# A two-helix minibinder on guanylate kinase

## The starting interface

Our starting design is a minibinder of 65 residues, with two helices lying against guanylate kinase from the Patescibacteria group.

The target: MKGKLILVVGPTGSGKGTLLSYLRETEGASYVFPISCTTRAPRPGEKDGGTYYFLTKEEFEKREAAGEFLEWAAYGSNYYGTLKSEILPYIEQGKTVIREVEVQGARQIQTLLSNDDLQIIFIDAGEWADLERRILARASMTEAELLARRKRYEDELTFKGEAARVVANPDGGLEQAKIDFIQAVHELAAQ

The starting binder: MAIERLARFYLQNYLQIVENFGDNMEEFEQQGASPEEKREAREQFRRILRLSFARFLRQLRALLQ

Backbone model:
């Protein structure tokens, strides 16, 4: 039986990384978690093949030109991406692969994988007003910066309708979100 | 994947890249960024566009076989 890729998608601040860490801690042996590539320098204590594979920009661009990335994006001055070799062989072995990506990455993957191989869980951070409060509680922003963030959030919400499952993670809802997320993963993996 | 679906995904990605660049350049103007910082941002923007289009062409070729 062929495996699948489950993408965990949601706005920055939605808690998707926290939910994925929880799954890895509690059920990690049941799933495959790909290692990403980046062009940023490793921080003290980071090793190649741990959290990331660390590439030069030239090497990253050569691999992308050769079609080796399933998805990639630029963030600041650096590239981030997921190699096909971290995902596709495991799907062929009948395994469930779980990966956190941003909407841009998810759209790239949708061009390469069919719905038979790809399932999406969207992490819903709640209404814009709730997210705006969280953003402003952490950092000051200009009106222009906040408007840009709202536009990005609205674009991200258009992706929600493409997801097989939606998991709500409003303020104070993390424990319920963990339960719902685990259930969503179990349901999609069983299909 | 149909050619029309692939083209639609490429257009969405292209528009997002352009919008992100526009937002970054507005931020650079507000912060008083140097001409060198702006040039580097434009060079990176061009490289991202080239890689994105090259990827689209690879996918299109695969569909046409």
């Amino acid at each position: 039986m062929k495996g699948k890729l489950i993408l965990v998608v949601g706005p920055t601040g939605s808690g998707k990384g926290t939910l994925l860490s929880y799954l890895r801690e509690t059920e990690g042996a049941s799933y495959v978690f790909p290692i990403s590539c980046t062009t940023r320098a490793p921080r003290p204590g980071e090793k190649d093949g741990g959290t990331y594979y660390f590439l030069t920009k030239e090497e990253f661009e050569k691999r992308e030109a050769a079609g080796e990335f399933l998805e990639w994006a630029a963030y600041g001055s650096n590239y981030y991406g997921t190699l096909k070799s971290e995902i596709l062989p495991y799907i062929e072995q009948g395994k469930t692969v779980i990966r956190e990506v941003e909407v841009q990455g998810a759209r790239q993957i949708q061009t390469l994988l069919s719905n038979d191989d790809l399932q999406i869980i969207f992490i819903d951070a709640g209404e814009w007003a709730d997210l705006e409060r969280r953003i402003l509680a952490r950092a000051s922003m200009t009106e222009a910066e906040l408007l840009a963030r709202r536009k990005r959030y609205e674009d991200e919400l258009t992706f929600k309708g493409e997801a097989a499952r939606v998991v709500a993670n409003p303020d104070g809802g993390l424990e319920q979100a963990k339960i719902d997320f685990i259930q969503a993963v179990h349901e999609l993996a069983a299909q | 994947m149909a050619i029309e679906r692939l083209a639609r995904f490429y257009l969405q990605n292209y528009l997002q890249i352009v919008e992100n660049f526009g937002d970054n350049m507005e931020e650079f103007e507000q912060q008083g960024a140097s001409p060198e910082e702006k040039r580097e941002a434009r060079e990176q923007f061009r490289r991202i566009l080239r890689l994105s289009f090259a990827r689209f062409l690879r996918q299109l070729r695969a569909l046409l076989q």

Every structure here is computed, and every verdict on binding comes from a prediction, with nothing measured.

Binder helix 2 makes most of the contacts. Its I48 and L51 rest against the target's W72, while its R47, R55 and R58 pair with the target's E61 or E64. On helix 1, F9 leans on the target's Q110 and T111, and E19 pairs with the target's K151.

We compare each variant with the reference, meaning the best design so far. Changes always refer to binder residues.

## Helix 2 and the surface around W72

We begin with R47E and I48H. R47 forms a salt bridge with the target's E61 and a hydrogen bond to Y79, though it lies near the positive K57. I48 covers the target's W72 and A74. It would seem that the pair leaves predicted affinity far lower, and the binder has no reliable placement. Plausibly, glutamate repels E61 and histidine is too polar for the aromatic patch, but we cannot separate the effects.

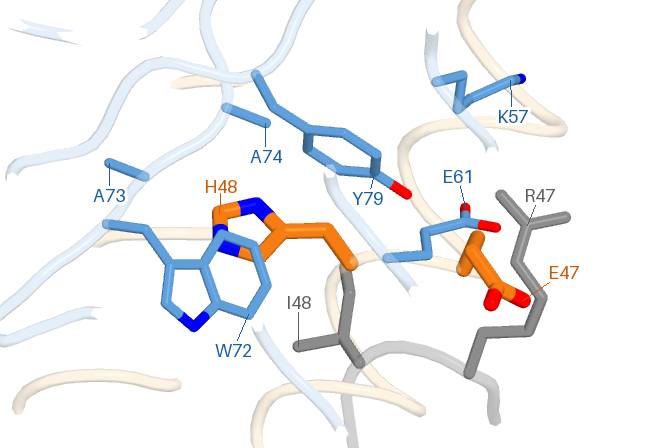
Binder changes R47E and I48H beside target K57, E61, W72, A74 and Y79, with old side chains gray, new ones orange and target residues blue. These views use one predicted model apiece and draw its polar contacts as dashes; some don't hold up in repeat predictions, and the text doesn't count them.

Consider I17A with L51F. I17, on helix 1, only grazes the target's Q104, while L51 sits against E61 and W72. Relative to the reference, predicted affinity is sharply lowered, with no dependable bound structure. A rigid ring may not fit the leucine's space, and alanine may weaken the binder's own core.

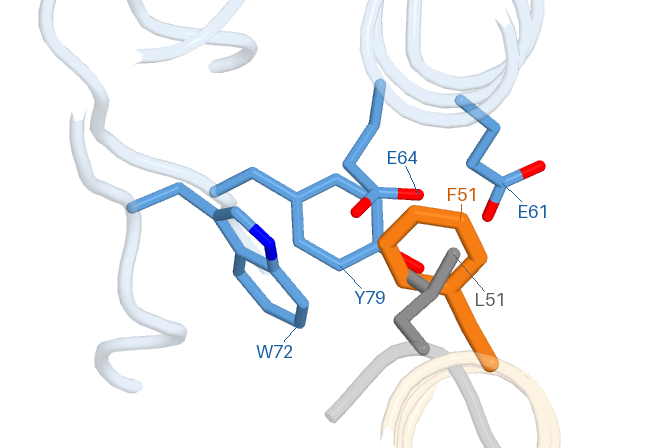
Binder change L51F with target E61, E64, W72 and Y79.

## Along both helices

Next come F9I, Q16D and F45Y. F9 lies on the target's Q110 and T111, Q16 brushes D155, and F45 has no lasting target partner. Once these changes are made, the binder is expected to grip more tightly, and this becomes the reference.

I9 now rests on the target's R107 and T111, while Y45 remains unengaged. Binder D16 and E19 both form salt bridges with the target's R152, and binder N20 and N24 reach its G76. Helix 1 seems to settle into a better electrostatic match, though no single change can claim the gain.

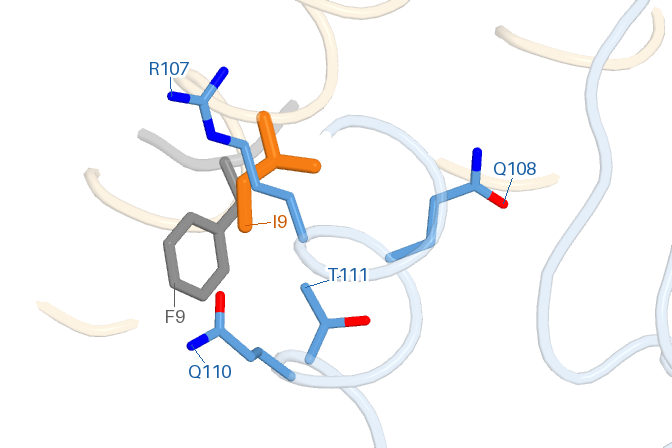
Binder change F9I with target R107, Q108, Q110 and T111.

Now take Q30L and R55L. Q30 makes no regular contact with the target. R55 pairs with the target's E64, hydrogen bonds to the backbone of F69 and L70, and lies against W72. Here's what the changes do: they greatly lower predicted affinity, leaving the binding position uncertain. Leucine has neither the charge nor the hydrogen-bond donors of arginine, which makes R55L the likelier cause.

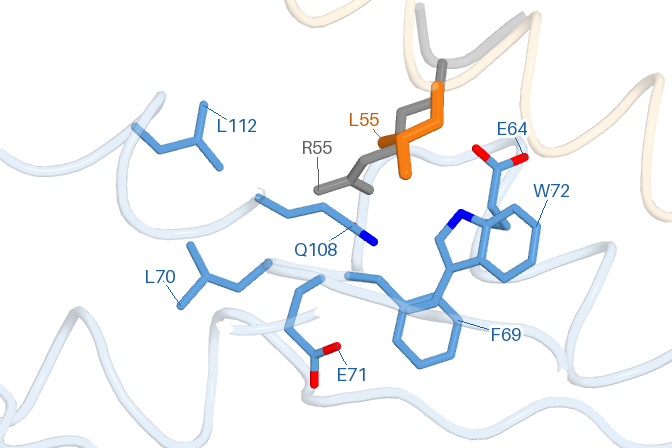
Binder change R55L with target E64, F69, L70 and W72.

The next variant combines Q44I, I48T and Q59V on helix 2. Q44 hydrogen bonds to the target's K57 and the S77 backbone, I48 covers W72, A74 and Y79, and Q59 hydrogen bonds to T111. Swap these in and the binder is predicted to bind much like the reference, which we keep.

I44 nestles against the target's K57, S77 and Y79, T48 retains W72 and A74, and V59 only skims T111 and L112. Binder E40 also gains a salt bridge to the target's K57. The new contacts may offset the lost hydrogen bonds.

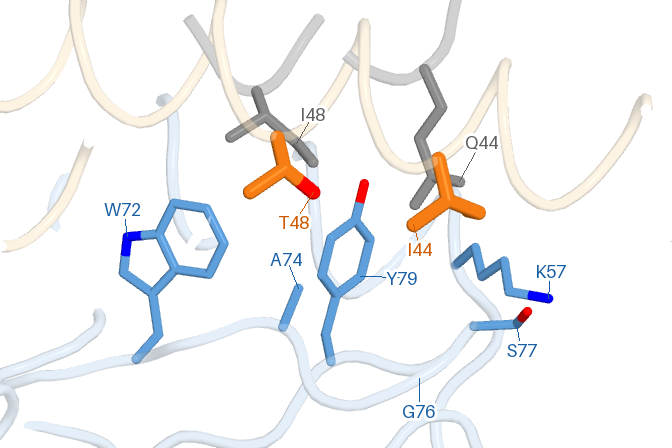
Binder changes Q44I and I48T with target K57, W72, A74, S77 and Y79.

We turn to D16R and L51Y. D16 pairs with the target's R152, and L51 sits among E61, E64 and W72. It would seem that these changes leave predicted affinity much lower, with no convincing docked arrangement. Arginine would face a positive partner, and tyrosine may crowd the leucine's site. Either could be responsible.

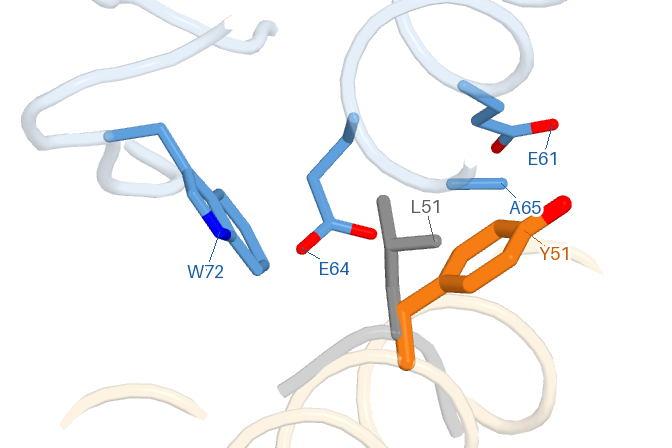
Binder change L51Y with target E61, E64, A65 and W72.

Consider E19D with L51P. E19 also pairs with the target's R152, and L51 has the same neighbours as before. Predicted affinity falls far below the reference, and the complex cannot be modelled with confidence. Proline lacks the backbone hydrogen a helix needs, so it probably distorts helix 2. The shorter aspartate may also struggle to reach R152.

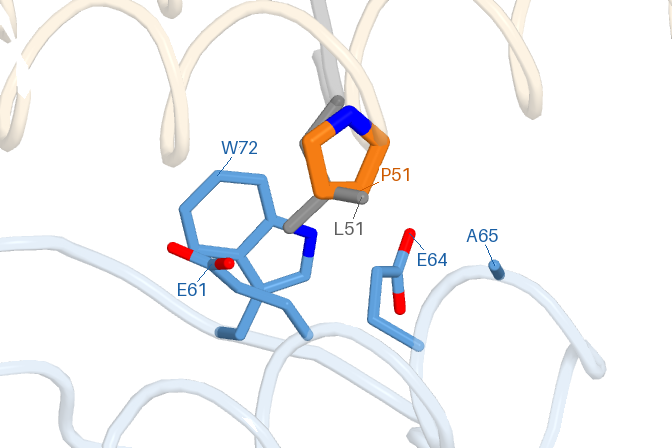
Binder change L51P with target E61, E64, A65 and W72, the variant laid onto the earlier design's pose.

Near the start of helix 1 we have R5E and L6N. R5 lightly meets the target's Q110, and L6 rests on T111. Once both are made, the modelled grip is far looser, and the binder finds no trustworthy position. Asparagine gives up a nonpolar contact and favors helices less than leucine, while the charge reversal may add its own cost.

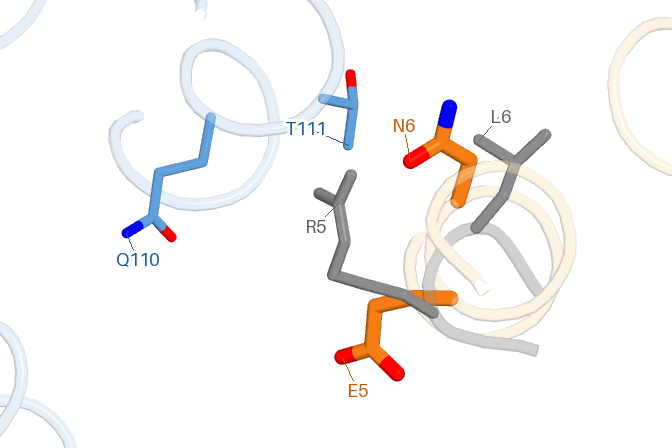
Binder changes R5E and L6N with target Q110 and T111.

## Around the target's G76 loop and Q104

Now come E27Q on helix 1 and A41L on helix 2, where neither original residue has a consistent target contact. Here's what they do: they raise predicted affinity, and both carry forward into a new reference.

Q27 stays unengaged, and L41 just grazes the target's S77. Elsewhere, binder N13 hydrogen bonds to the target's Q104, binder Q44 settles on Y79, and binder Y45 bonds to the G76 backbone. Binder E26 no longer sits near the target's similarly charged E145. The benefit may be indirect, through a small shift in how the helices sit.

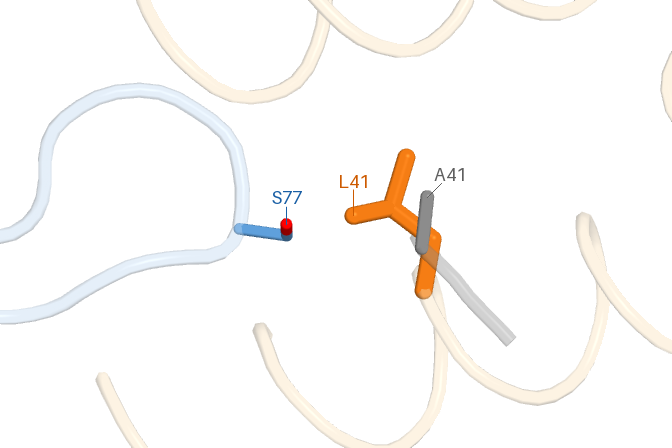
Binder change A41L with target S77.

Next are N13L and N24H on helix 1. N13 hydrogen bonds to the target's Q104, and N24 lies against G76. Swap them in and we get a weaker binder in the prediction. L13 touches the target's Q104 and Q108 but cannot make the side-chain hydrogen bond, while H24 stays on G76. Binder R5 also approaches the target's positive R107. The lost bond and that repulsion could both contribute.

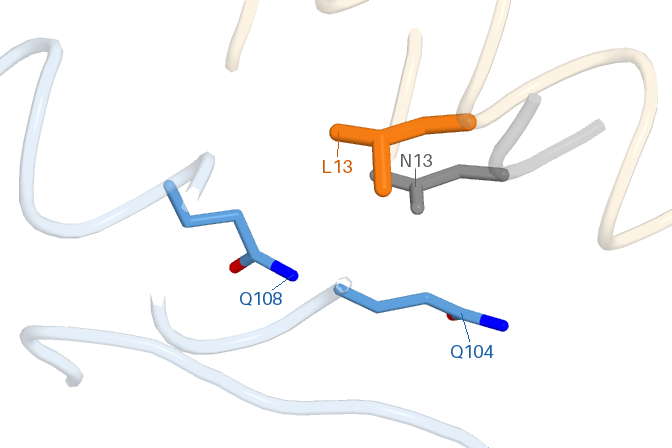
Binder change N13L with target Q104 and Q108.

The following variant pairs N20Y with R55L. In this reference, N20 hydrogen bonds to the backbone of the target's A74, and R55 holds E64 and the backbone of F69 and L70. It would seem that the pair leaves predicted affinity far lower, with the placement unresolved. R55L has now accompanied a large loss with different partners, which strengthens the case for arginine, although a bulky Y20 may hurt too.

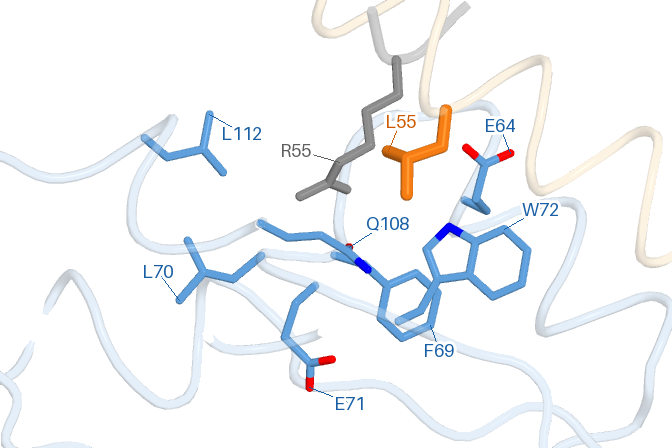
Binder change R55L with target E64, F69, L70, W72 and L112.

Consider D16Y, N20R and Y45W together. By now D16 only brushes the target's Q104, while N20 and Y45 bond to the backbone of A74 and G76 respectively. Relative to the reference, predicted affinity is lowered.

Y16 rests on the target's Q104, R20 on Y75, and W45 on A74. Both backbone bonds are gone, as is the bond from binder N13 to target Q104, and R20 lies near the target's positive R152. Binder D23 gains a salt bridge to R152, but this and the added bulk apparently fail to compensate.

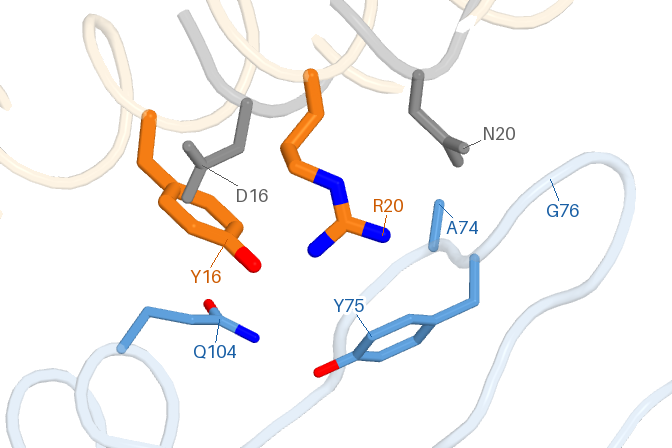
Binder changes D16Y and N20R with target A74, Y75, G76 and Q104.

## From the target's T111 across to Y79

We move to L6M, L51Y and R58V. L6 rests on the target's T111, and L51 fits among E61, E64, A65 and W72. R58 pairs with E64 and bonds to the backbone of E64 and A65. Once these are made, the binder is expected to hold on far more loosely.

M6 and V58 both lose touch with the target, while Y51 keeps its neighbours apart from A65. Tyrosine can thus be accommodated in a model, and the loss may owe as much to the missing contacts at positions 6 and 58.

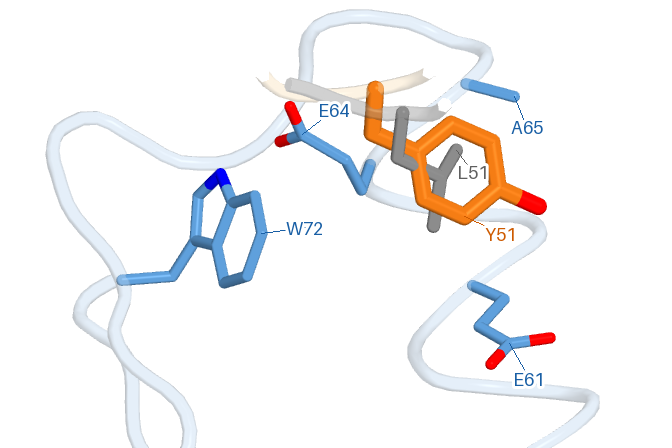
Binder change L51Y with target E61, E64, A65 and W72.

Now take I9V and Y45H. I9 lies on the target's R107 and T111, and Y45 bonds to the G76 backbone. Here's what this pair does: it raises predicted affinity, and we adopt it as the reference.

V9 keeps both partners and adds the target's Q108, while H45 has no persistent contact. Binder N13 trades its bond to Q104 for contact with Q108, and binder N24 now bonds to the G76 backbone. Perhaps the smaller valine lets helix 1 sit more snugly, though its effect is not isolated.

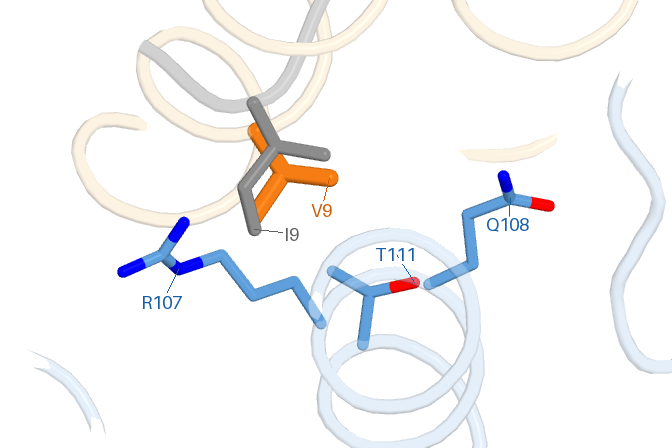
Binder change I9V with target R107, Q108 and T111.

Next we have D23F and Q44T. D23 has no stable target partner. Q44 lies against the target's Y79 and hydrogen bonds to it and to the S77 backbone. Swap these in and the binder ends up much weaker in the model. F23 merely grazes the target's E145, and T44 hardly reaches K57 and S77. Threonine is probably too short to do the glutamine's work.

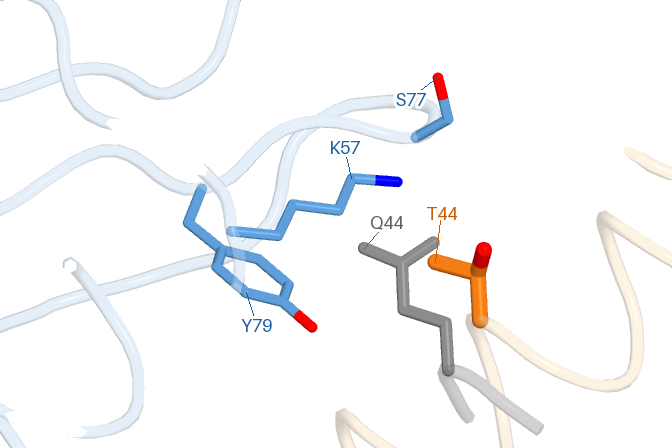
Binder change Q44T with target K57, S77 and Y79.

Another variant joins Q44T with H45Y. Q44 holds the target's S77 and Y79 as before, and H45 is unengaged. It would seem that these changes leave predicted affinity lower.

T44 again makes only faint contact. Y45 regains its bond to the target's G76 backbone, but binder N20 and N24 lose theirs, and binder N13 leaves the target's Q108. Short reach at position 44 remains a plausible cause, and tyrosine may compete with helix 1 for the loop.

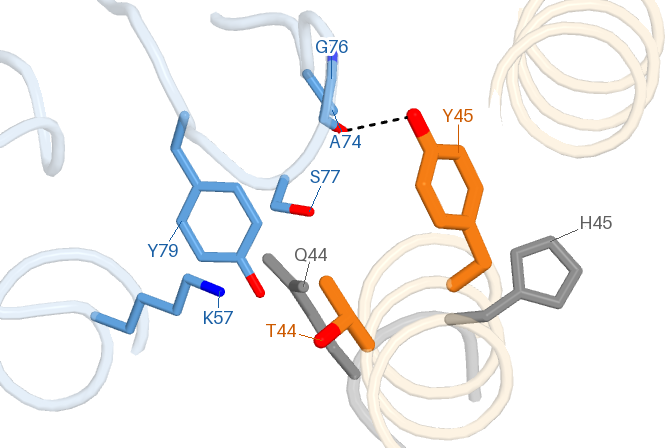
Binder changes Q44T and H45Y with target K57, A74, G76, S77 and Y79.

Consider V9I, N13L and D23F. V9 touches the target's R107, Q108 and T111, N13 rests on Q108, and D23 has no regular partner. Relative to the reference, predicted affinity is greatly lowered.

I9 loses the target's Q108, L13 lies on Q104 and Q108, and F23 finds no partner. Binder N20 loses its bond to the target's G76, and binder D16 nears the target's negative D155, so helix 1 may have shifted. D23F appears in another large loss here, but its own contacts do not explain why.

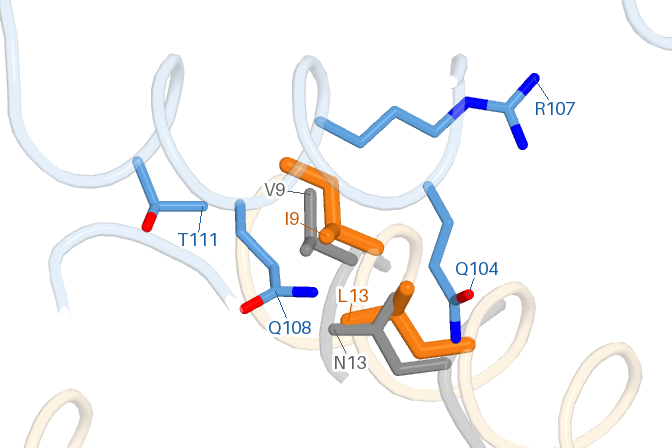
Binder changes V9I and N13L with target Q104, R107, Q108 and T111.

## The whole interface

The best design is the reference reached with I9V and Y45H. Relative to the start it carries F9V, Q16D, E27Q, A41L and F45H. Its predicted binding is far stronger, and its interface is modelled with confidence.

Its sequence: MAIERLARVYLQNYLDIVENFGDNMEQFEQQGASPEEKRELREQHRRILRLSFARFLRQLRALLQ

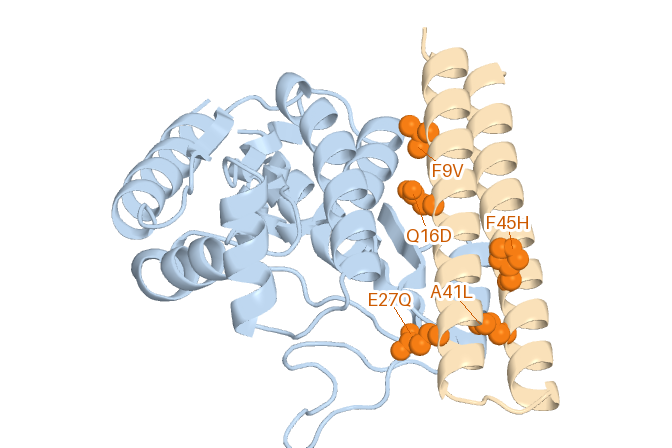
The final complex, with the target pale blue, the binder pale orange and side chains that differ from the start as orange spheres.

So what does this target want? Changes always came in groups, so these preferences are inferences.

On helix 2, the predictions favor arginines at 47, 55 and 58, which meet the target's acidic E61 and E64, with the latter two also bonding to exposed backbone. They favor leucine at 51 and isoleucine at 48 against the target's W72. Position 44 seems to need enough reach for the target's S77 and Y79, as glutamine has. Q59 bonds to the target's T111, although one variant with Q44I, I48T and Q59V held level.

On helix 1, the predictions favor leucine at 6 and a compact valine at 9 against the target's T111, with R5 reaching its Q110 and E162. Binder Q12, N13 and D16 line the target's R107, Q108 and Q104, and asparagines at 20 and 24 bond to its G76 backbone.

The predictions argue against removing the helix 2 arginines, and against rings or proline at 51, threonine at 44, leucine at 13 and phenylalanine at 23. Positive residues at 16 or 20 also look unfavorable, probably because the target's R152 is nearby.